The target was polyprenyl synthetase from Xanthomonadaceae.

Target sequence: MDIEALLGAALREAGYGQDAIGSAMPRILRILEAEDVRIEMGRDLSRKEREYVRLQLELGLSVREVVAGLKSR

Starting minibinder: SKKKKGKVKLTAKAKALIAEVVAKYNAPNLRKFRKNYDNASDEEKKEIKKFLRKGRKQALEELIEELEELNQ

A model of the two together, with the target as the first chain:
């Protein structure tokens, strides 16, 4: 099951239009990817680390790449 | 006729649907932790559950805030 399709369907049930869903979807997915990073690190992340994660994901790095960067800091 | 919609508070039904999606997103990660979980001590099991619940709650809260600021 594609998570983006599931989120889109849930958001349409909540009353959001397709344009709003499409424009927000990348940012919504990055919230979920940031949780994946936290899980892979196995610990809570500091505010600075969470900012780093957000910026790196926004630049297009994968969860794996972001985790590697955090571990090498 | 209806005016343009502005920001809207999410209904309980909408929040529940979004929470179900977050839970399904985390399911592969939960299976990974479940294998380590089965081998963990009782104290480690409590820490793993706490860690995963905190993250799911935080992610859901961020999603709800983002969506309630979004125009429909």
């Amino acid at each position: 099951m594609d998570i983006e399709a599931l989120l889109g369907a849930a958001l349409r049930e909540a009353g959001y239009g397709q344009d709003a869903i499409g424009s927000a979807m990348p940012r919504i997915l990055r919230i979920l990817e940031a949780e994946d990073v936290r899980i892979e690190m196995g610990r809570d992340l500091s505010r600075k680390e969470r900012e780093y994660v957000r910026l790196q994901l926004e630049l297009g790095l994968s969860v794996r790449e972001v985790v590697a960067g955090l571990k090498s800091r | 006729s209806k005016k343009k919609k502005g920001k809207v508070k999410l209904t309980a039904k909408a929040k529940a649907l979004i929470a179900e999606v977050v839970a399904k997103y985390n399911a592969p990660n939960l299976r990974k932790f479940r294998k380590n979980y089965d081998n963990a001590s009782d104290e480690e099991k409590k820490e793993i559950k706490k860690f995963l619940r905190k993250g799911r709650k935080q992610a859901l809260e961020e999603l709800i805030e983002e969506l309630e600021e979004l125009n429909q």

Every structure and every verdict on binding here came from prediction, and none was measured.

## Mutant 1: F51Q

We began with F51Q, which ranked worse than the starting design. Phe51, on the binder's second helix, had lain against the target's Arg38, Ile39, Gly42 and Arg43. Glutamine kept the backbone hydrogen bond to Arg38 but packed only against Arg43. A flexible, polar side chain probably covered this patch less well than a broad hydrophobic ring.

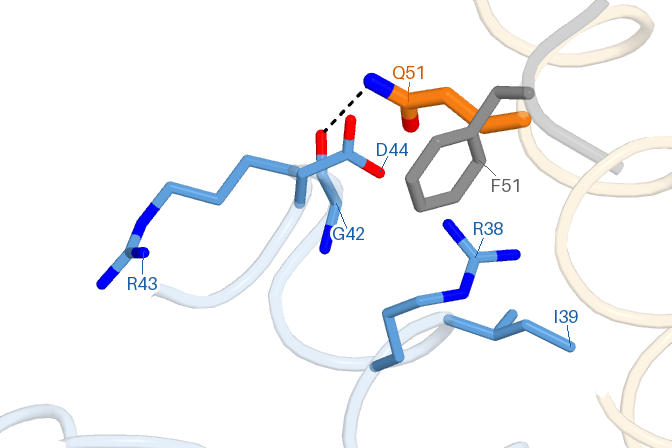
F51Q beside target Arg38, Ile39, Gly42 and Arg43, with the old side chain in gray, the new one in orange and target residues in blue. These views use one predicted model apiece and draw its polar contacts as dashes; a bond that most other predictions lack is treated as absent in the text.

## Mutant 2: E68W and N71Y

E68W and N71Y together made the design far less likely to bind, by the model. Near the end of the binder's second helix, Glu68 had only grazed target Tyr16, and Asn71 target Ala20. With two large aromatics there, the binder could not be placed reliably. Crowding was possible, but such faint original contacts did not explain so large a drop.

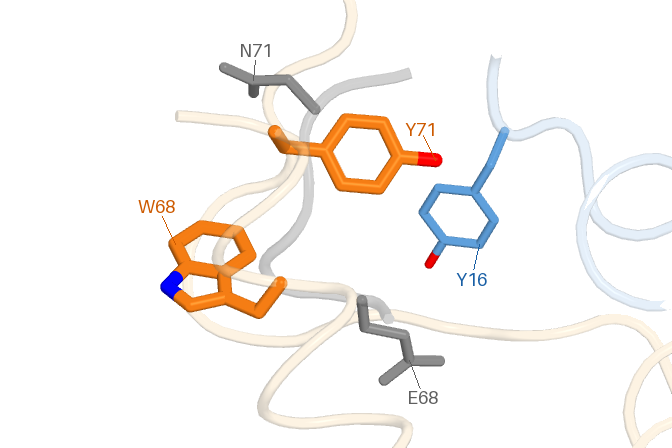
E68W and N71Y near target Tyr16.

## Mutant 3: F51Y and G55K

Next came F51Y with G55K, and the pair ranked far worse. Tyrosine added a hydroxyl to the ring that had covered target Ile39 and its neighbours. One helical turn along, lysine put a long, charged chain where glycine had skimmed target Glu35 and Arg38. No dependable complex emerged, and either substitution could have been responsible.

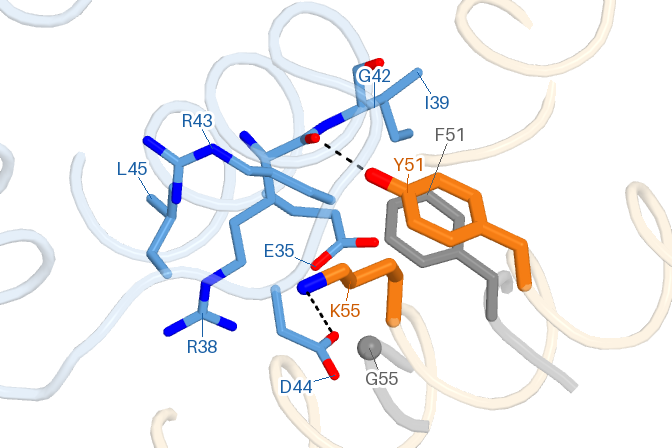
F51Y and G55K with target Glu35, Arg38, Ile39 and the stretch from Gly42 to Leu45.

## Mutant 4: Y25K

Y25K ranked far worse than the incumbent, which was still the starting design. On the binder's first helix, Tyr25 had done two jobs, resting against target Ile3 and Leu32 while hydrogen bonding to target Asp36. Lysine can pair with an aspartate, but it offers no flat ring for packing. That loss may be why the model could no longer settle on a binding arrangement.

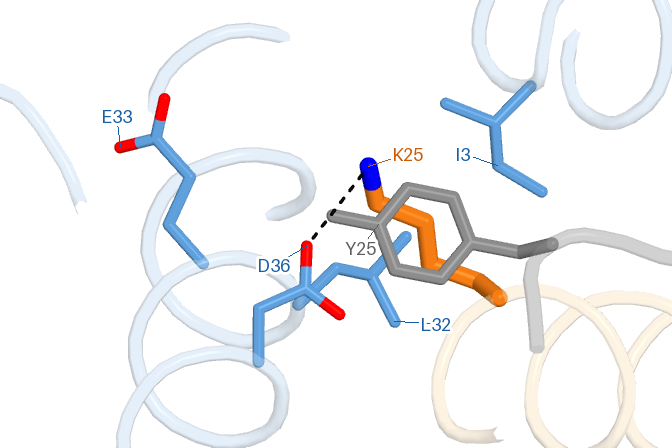
Y25K among target Ile3, Leu32, Glu33 and Asp36.

## Mutant 5: N29G and F51H

With N29G and F51H, the model judged binding far less likely and gave no trustworthy placement. Binder Asn29 had hydrogen bonded to target Asp36 and touched Ile39. Glycine removed that side chain and may have loosened the first helix, while histidine offered the same Ile39 a smaller, more polar ring than Phe51. We could not separate the two effects.

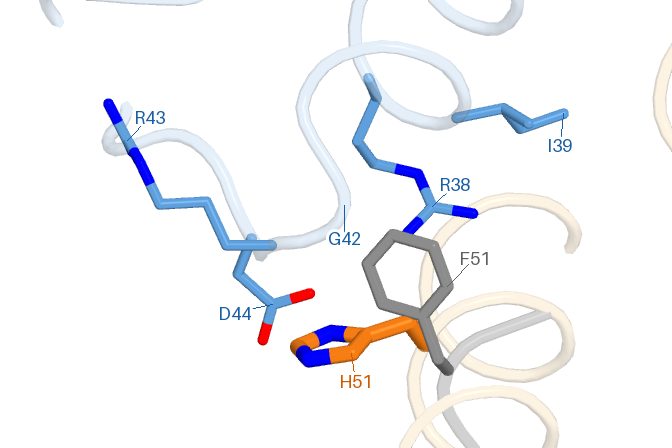
F51H beside target Arg38, Ile39, Gly42 and Arg43.

## Mutant 6: Q72L

Q72L left the ranking about the same, so it was not kept. The binder's terminal glutamine had leaned on target Tyr16, and leucine held that contact while reaching Gly15 as well. Chain ends are often mobile, which may explain why extra hydrophobic contact there counted for so little.

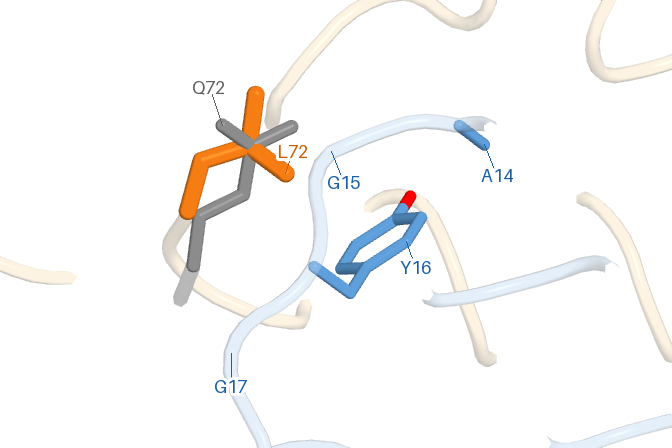
Q72L next to target Gly15 and Tyr16.

## Mutant 7: A59F

The A59F mutant ranked worse. Ala59, midway along the binder's second helix, had only just reached target Ile31. Phenylalanine offered much more hydrophobic surface, yet the binder's position became uncertain. Perhaps the rigid ring could not fit the space available.

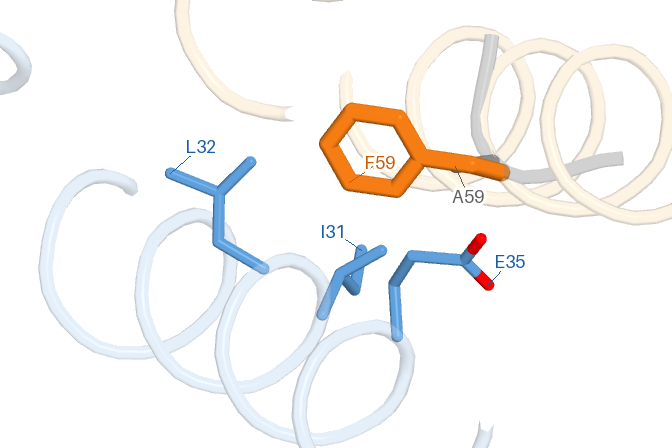
A59F with target Ile31, Leu32 and Glu35.

## Mutant 8: L67R and L70V

Combining L67R and L70V gave a design that ranked far worse, with no convincing docked structure. Binder Leu67 had nestled among target Leu11, Tyr16 and Ile28, and binder Leu70 had met Tyr16, Ala20 and Ala24. Arginine brought charge to this largely nonpolar surface, and valine shortened the neighbouring side chain. Both plausibly hurt.

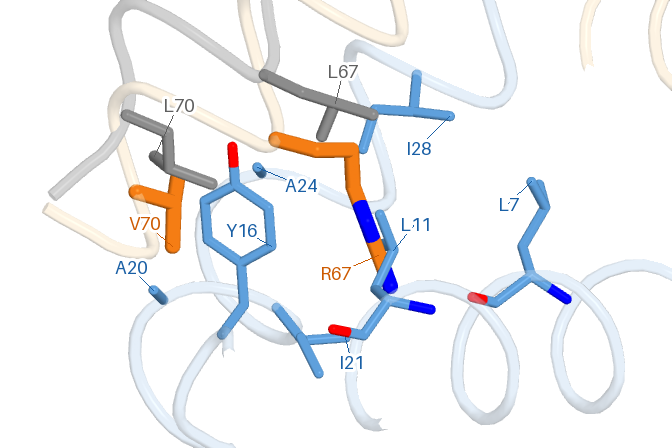
L67R and L70V, laid onto the earlier design's pose, near target Leu11, Tyr16, Ala20, Ala24 and Ile28.

## Mutant 9: G55H

G55H alone was far less likely to bind, by the model. Binder Gly55 had sat just within reach of target Glu35 and Arg38, and with histidine there the complex was no longer predicted with confidence. The helix probably passed too close to the target to admit a large side chain, a reading that also fitted the earlier mutant containing G55K.

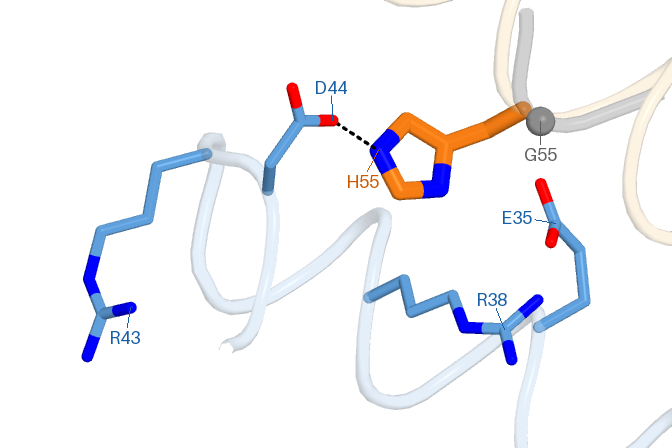
G55H near target Glu35, Arg38, Arg43 and Asp44.

## Mutant 10: A59M

A59M ranked better and became the incumbent. Where alanine had brushed target Ile31, methionine extended to Leu32 and Glu35. Elsewhere, binder Lys24 picked up target Met1, and binder Asn29 lost its hydrogen bond to Asp36. Recall that phenylalanine at this position had ranked worse. Both are hydrophobic, but methionine is slim and flexible, so it could presumably follow a surface that the ring could not.

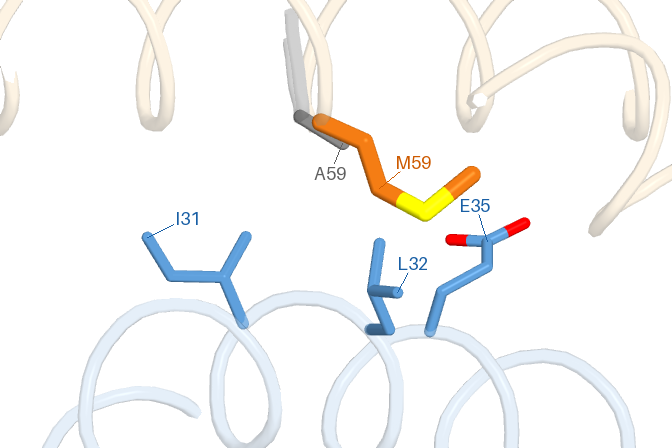
A59M with target Ile31, Leu32 and Glu35.

## Mutant 11: A14I and L67P

Added to the new incumbent, A14I and L67P ranked far worse and left the docking unresolved. Binder Ala14 had touched the target's own Ala14. Binder Leu67 had contacted target Leu11 and Ile28 and made a backbone hydrogen bond to Tyr16. Proline was the likelier culprit, since it disrupts helices and lacks leucine's reach, although neither substitution was tested alone.

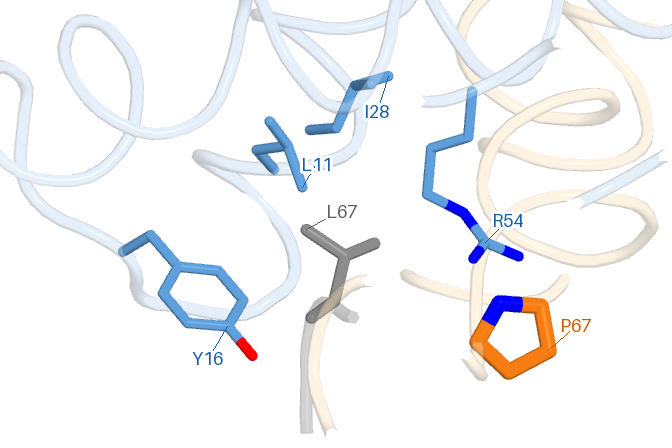
L67P, overlaid on the earlier design's pose, with target Leu11, Tyr16 and Ile28.

## Mutant 12: F51N and M59R

The model rated F51N with M59R far less likely to bind and found no reliable fit. Asparagine replaced the ring lying over target Arg38, Ile39, Gly42 and Arg43, while arginine replaced the methionine against Leu32 and Glu35. Arginine might have paired with that glutamate, but giving up two hydrophobic side chains probably outweighed any such attraction.

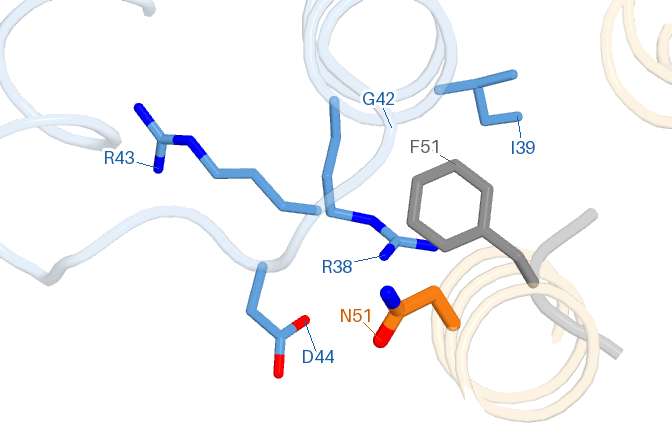
F51N beside target Arg38, Ile39, Gly42 and Arg43.

## Mutant 13: P28Y

P28Y ranked far better and was carried forward with A59M. Pro28, in the binder's first helix, had made no lasting contact with the target. Tyrosine reached target Met1, which binder Lys24 released, and binder Ile18 gained target Leu11, although some other first-helix contacts were lost. Removing proline also restored a backbone amide hydrogen, so a more regular helix may have mattered as much as the new ring.

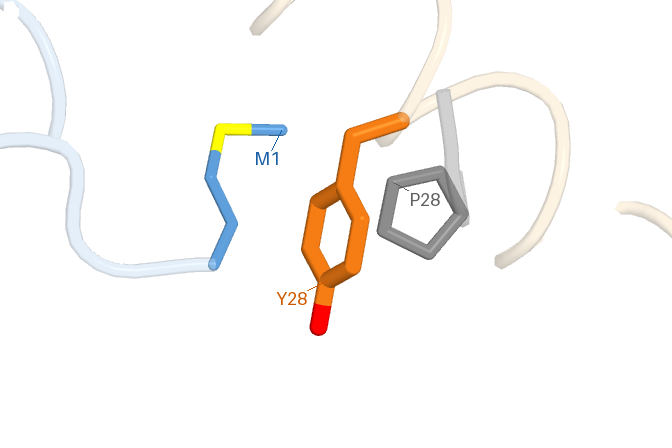
P28Y beside target Met1.

## Mutant 14: Y25K and F51L

Y25K returned, now with F51L, and the mutant ranked worse. Binder Lys25 still met target Ile3 and Leu32, and formed a salt bridge to Asp36 in place of tyrosine's hydrogen bond. Binder Leu51 retained all of phenylalanine's partners, while contacts shifted along the first helix. The aromatic rings may have fitted more snugly, but the contacts did not clearly account for the decline.

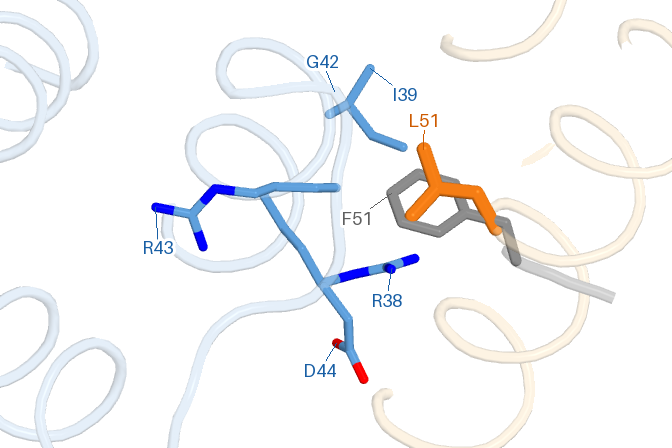
F51L with target Arg38, Ile39, Gly42 and Arg43.

## Mutant 15: L63V and E68I

L63V and E68I made binding more likely, by the model, and both joined the incumbent. Binder Val63 touched target Ile28 and Ile31, just as leucine had. Binder Ile68 had no consistent partner, whereas glutamate had grazed target Tyr16. The binder even lost Leu67's backbone hydrogen bond to Tyr16 and Leu70's contact with Ala24, so the contacts left this gain unexplained.

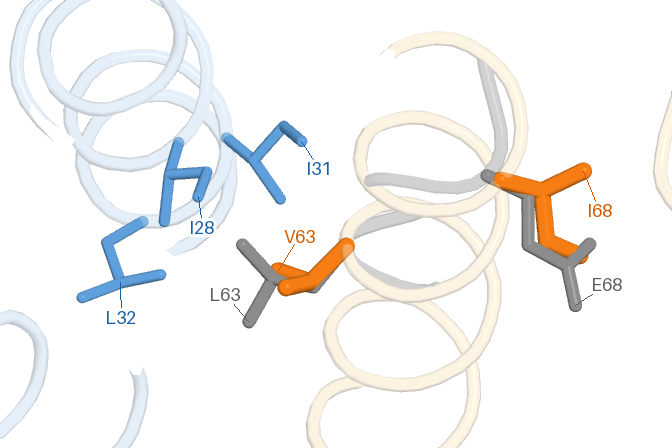
L63V and E68I with target Ile28, Ile31 and Leu32.

## Mutant 16: L52R

L52R ranked about level with the incumbent and was not retained. Leu52, on the binder's second helix, had rested on target Ile39, whereas arginine made only glancing contact with Arg38. The leucine's contribution seemed dispensable, perhaps because other binder residues, including Phe51, also covered Ile39.

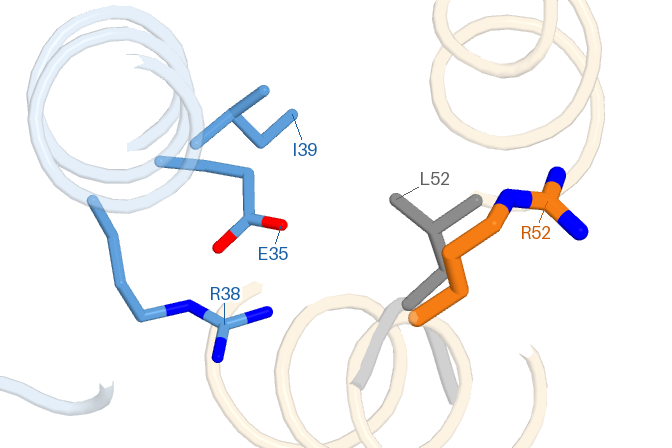
L52R near target Glu35, Arg38 and Ile39.

## Mutant 17: A14Y

With A14Y, the design ranked worse. In the incumbent, this first-helix alanine lay at the edge of contact with target Ala14. Tyrosine pressed against both Glu13 and Ala14 of the target, and binder Val8 gained Gly15 and Tyr16. However, binder Leu17 lost target Ala14, Val21 lost target Ile3, and Glu62 lost its salt bridge to target Arg50. The ring may have bought local contact by nudging the rest of the binder aside.

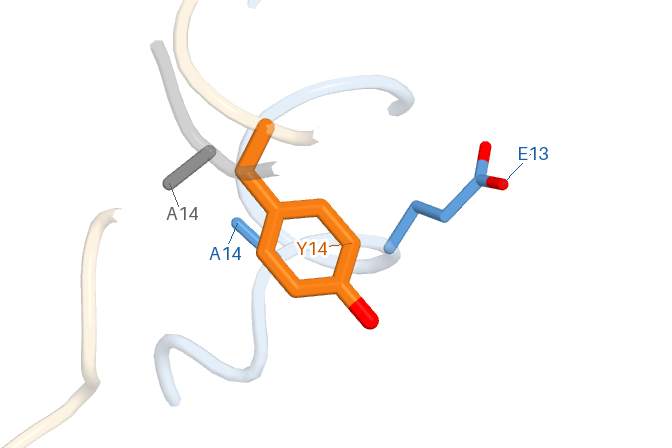
A14Y against target Glu13 and Ala14.

## Mutant 18: A14Q and R34Y

A14Q with R34Y ranked better, and both were kept. Where alanine had hardly reached target Ala14, glutamine lay against it and hydrogen bonded to its backbone. In a binder loop, Arg34 had lacked a steady partner, and tyrosine there found target Ile39. Binder Phe33 also gained target Asp36 and Glu40, and Leu70 regained target Ala24, though Val21 lost target Ile3. Both new side chains made plausible contacts, so neither could take sole credit.

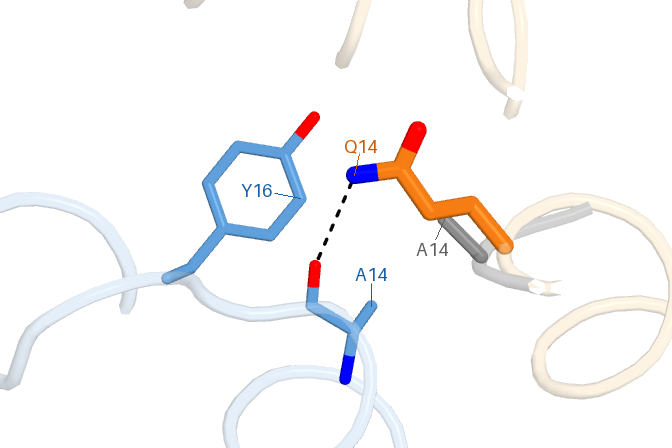
A14Q with target Ala14 and Tyr16.

## The design and its target

That last mutant was the best overall and ranked far better than the start. It carried A14Q, P28Y, R34Y, A59M, L63V and E68I, and its interface was predicted with confidence.

Final sequence: SKKKKGKVKLTAKQKALIAEVVAKYNAYNLRKFYKNYDNASDEEKKEIKKFLRKGRKQMLEEVIEELIELNQ

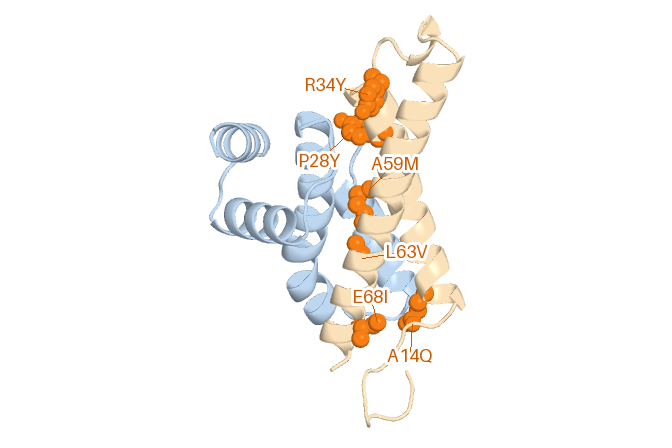
The whole final complex, with the target in pale blue, the binder in pale orange and side chains that differ from the start as orange spheres.

So what did this target want? The predictions favored two helices presenting a mostly hydrophobic face. On the binder's first helix, that meant tyrosine at 25, spanning target Ile3, Leu32 and Asp36, and tyrosine over proline at 28. On the second, it meant phenylalanine at 51 across target Arg38 and Ile39, glycine at 55, and flexible methionine at 59. Leucines at 67 and 70 covered the region around target Tyr16, though they were only changed in double mutants.

Salt bridges bordered that face in the model, joining binder Lys32, Lys54, Glu62 and Glu66 to target Asp36, Asp44, Arg50 and Arg27, respectively, but were never tested directly. Binder Gln14 with Tyr34, and Val63 with Ile68, were favored as pairs, while positions 52 and 72 tolerated the substitutions tried.

The predictions argued against lysine at binder position 25, glutamine at 51, bulk at 55, and an aromatic ring at 14 or 59. With the lesser certainty of paired substitutions, they also disfavored other polar residues at 51, arginine or proline at 67, and large aromatics at 68 and 71 together.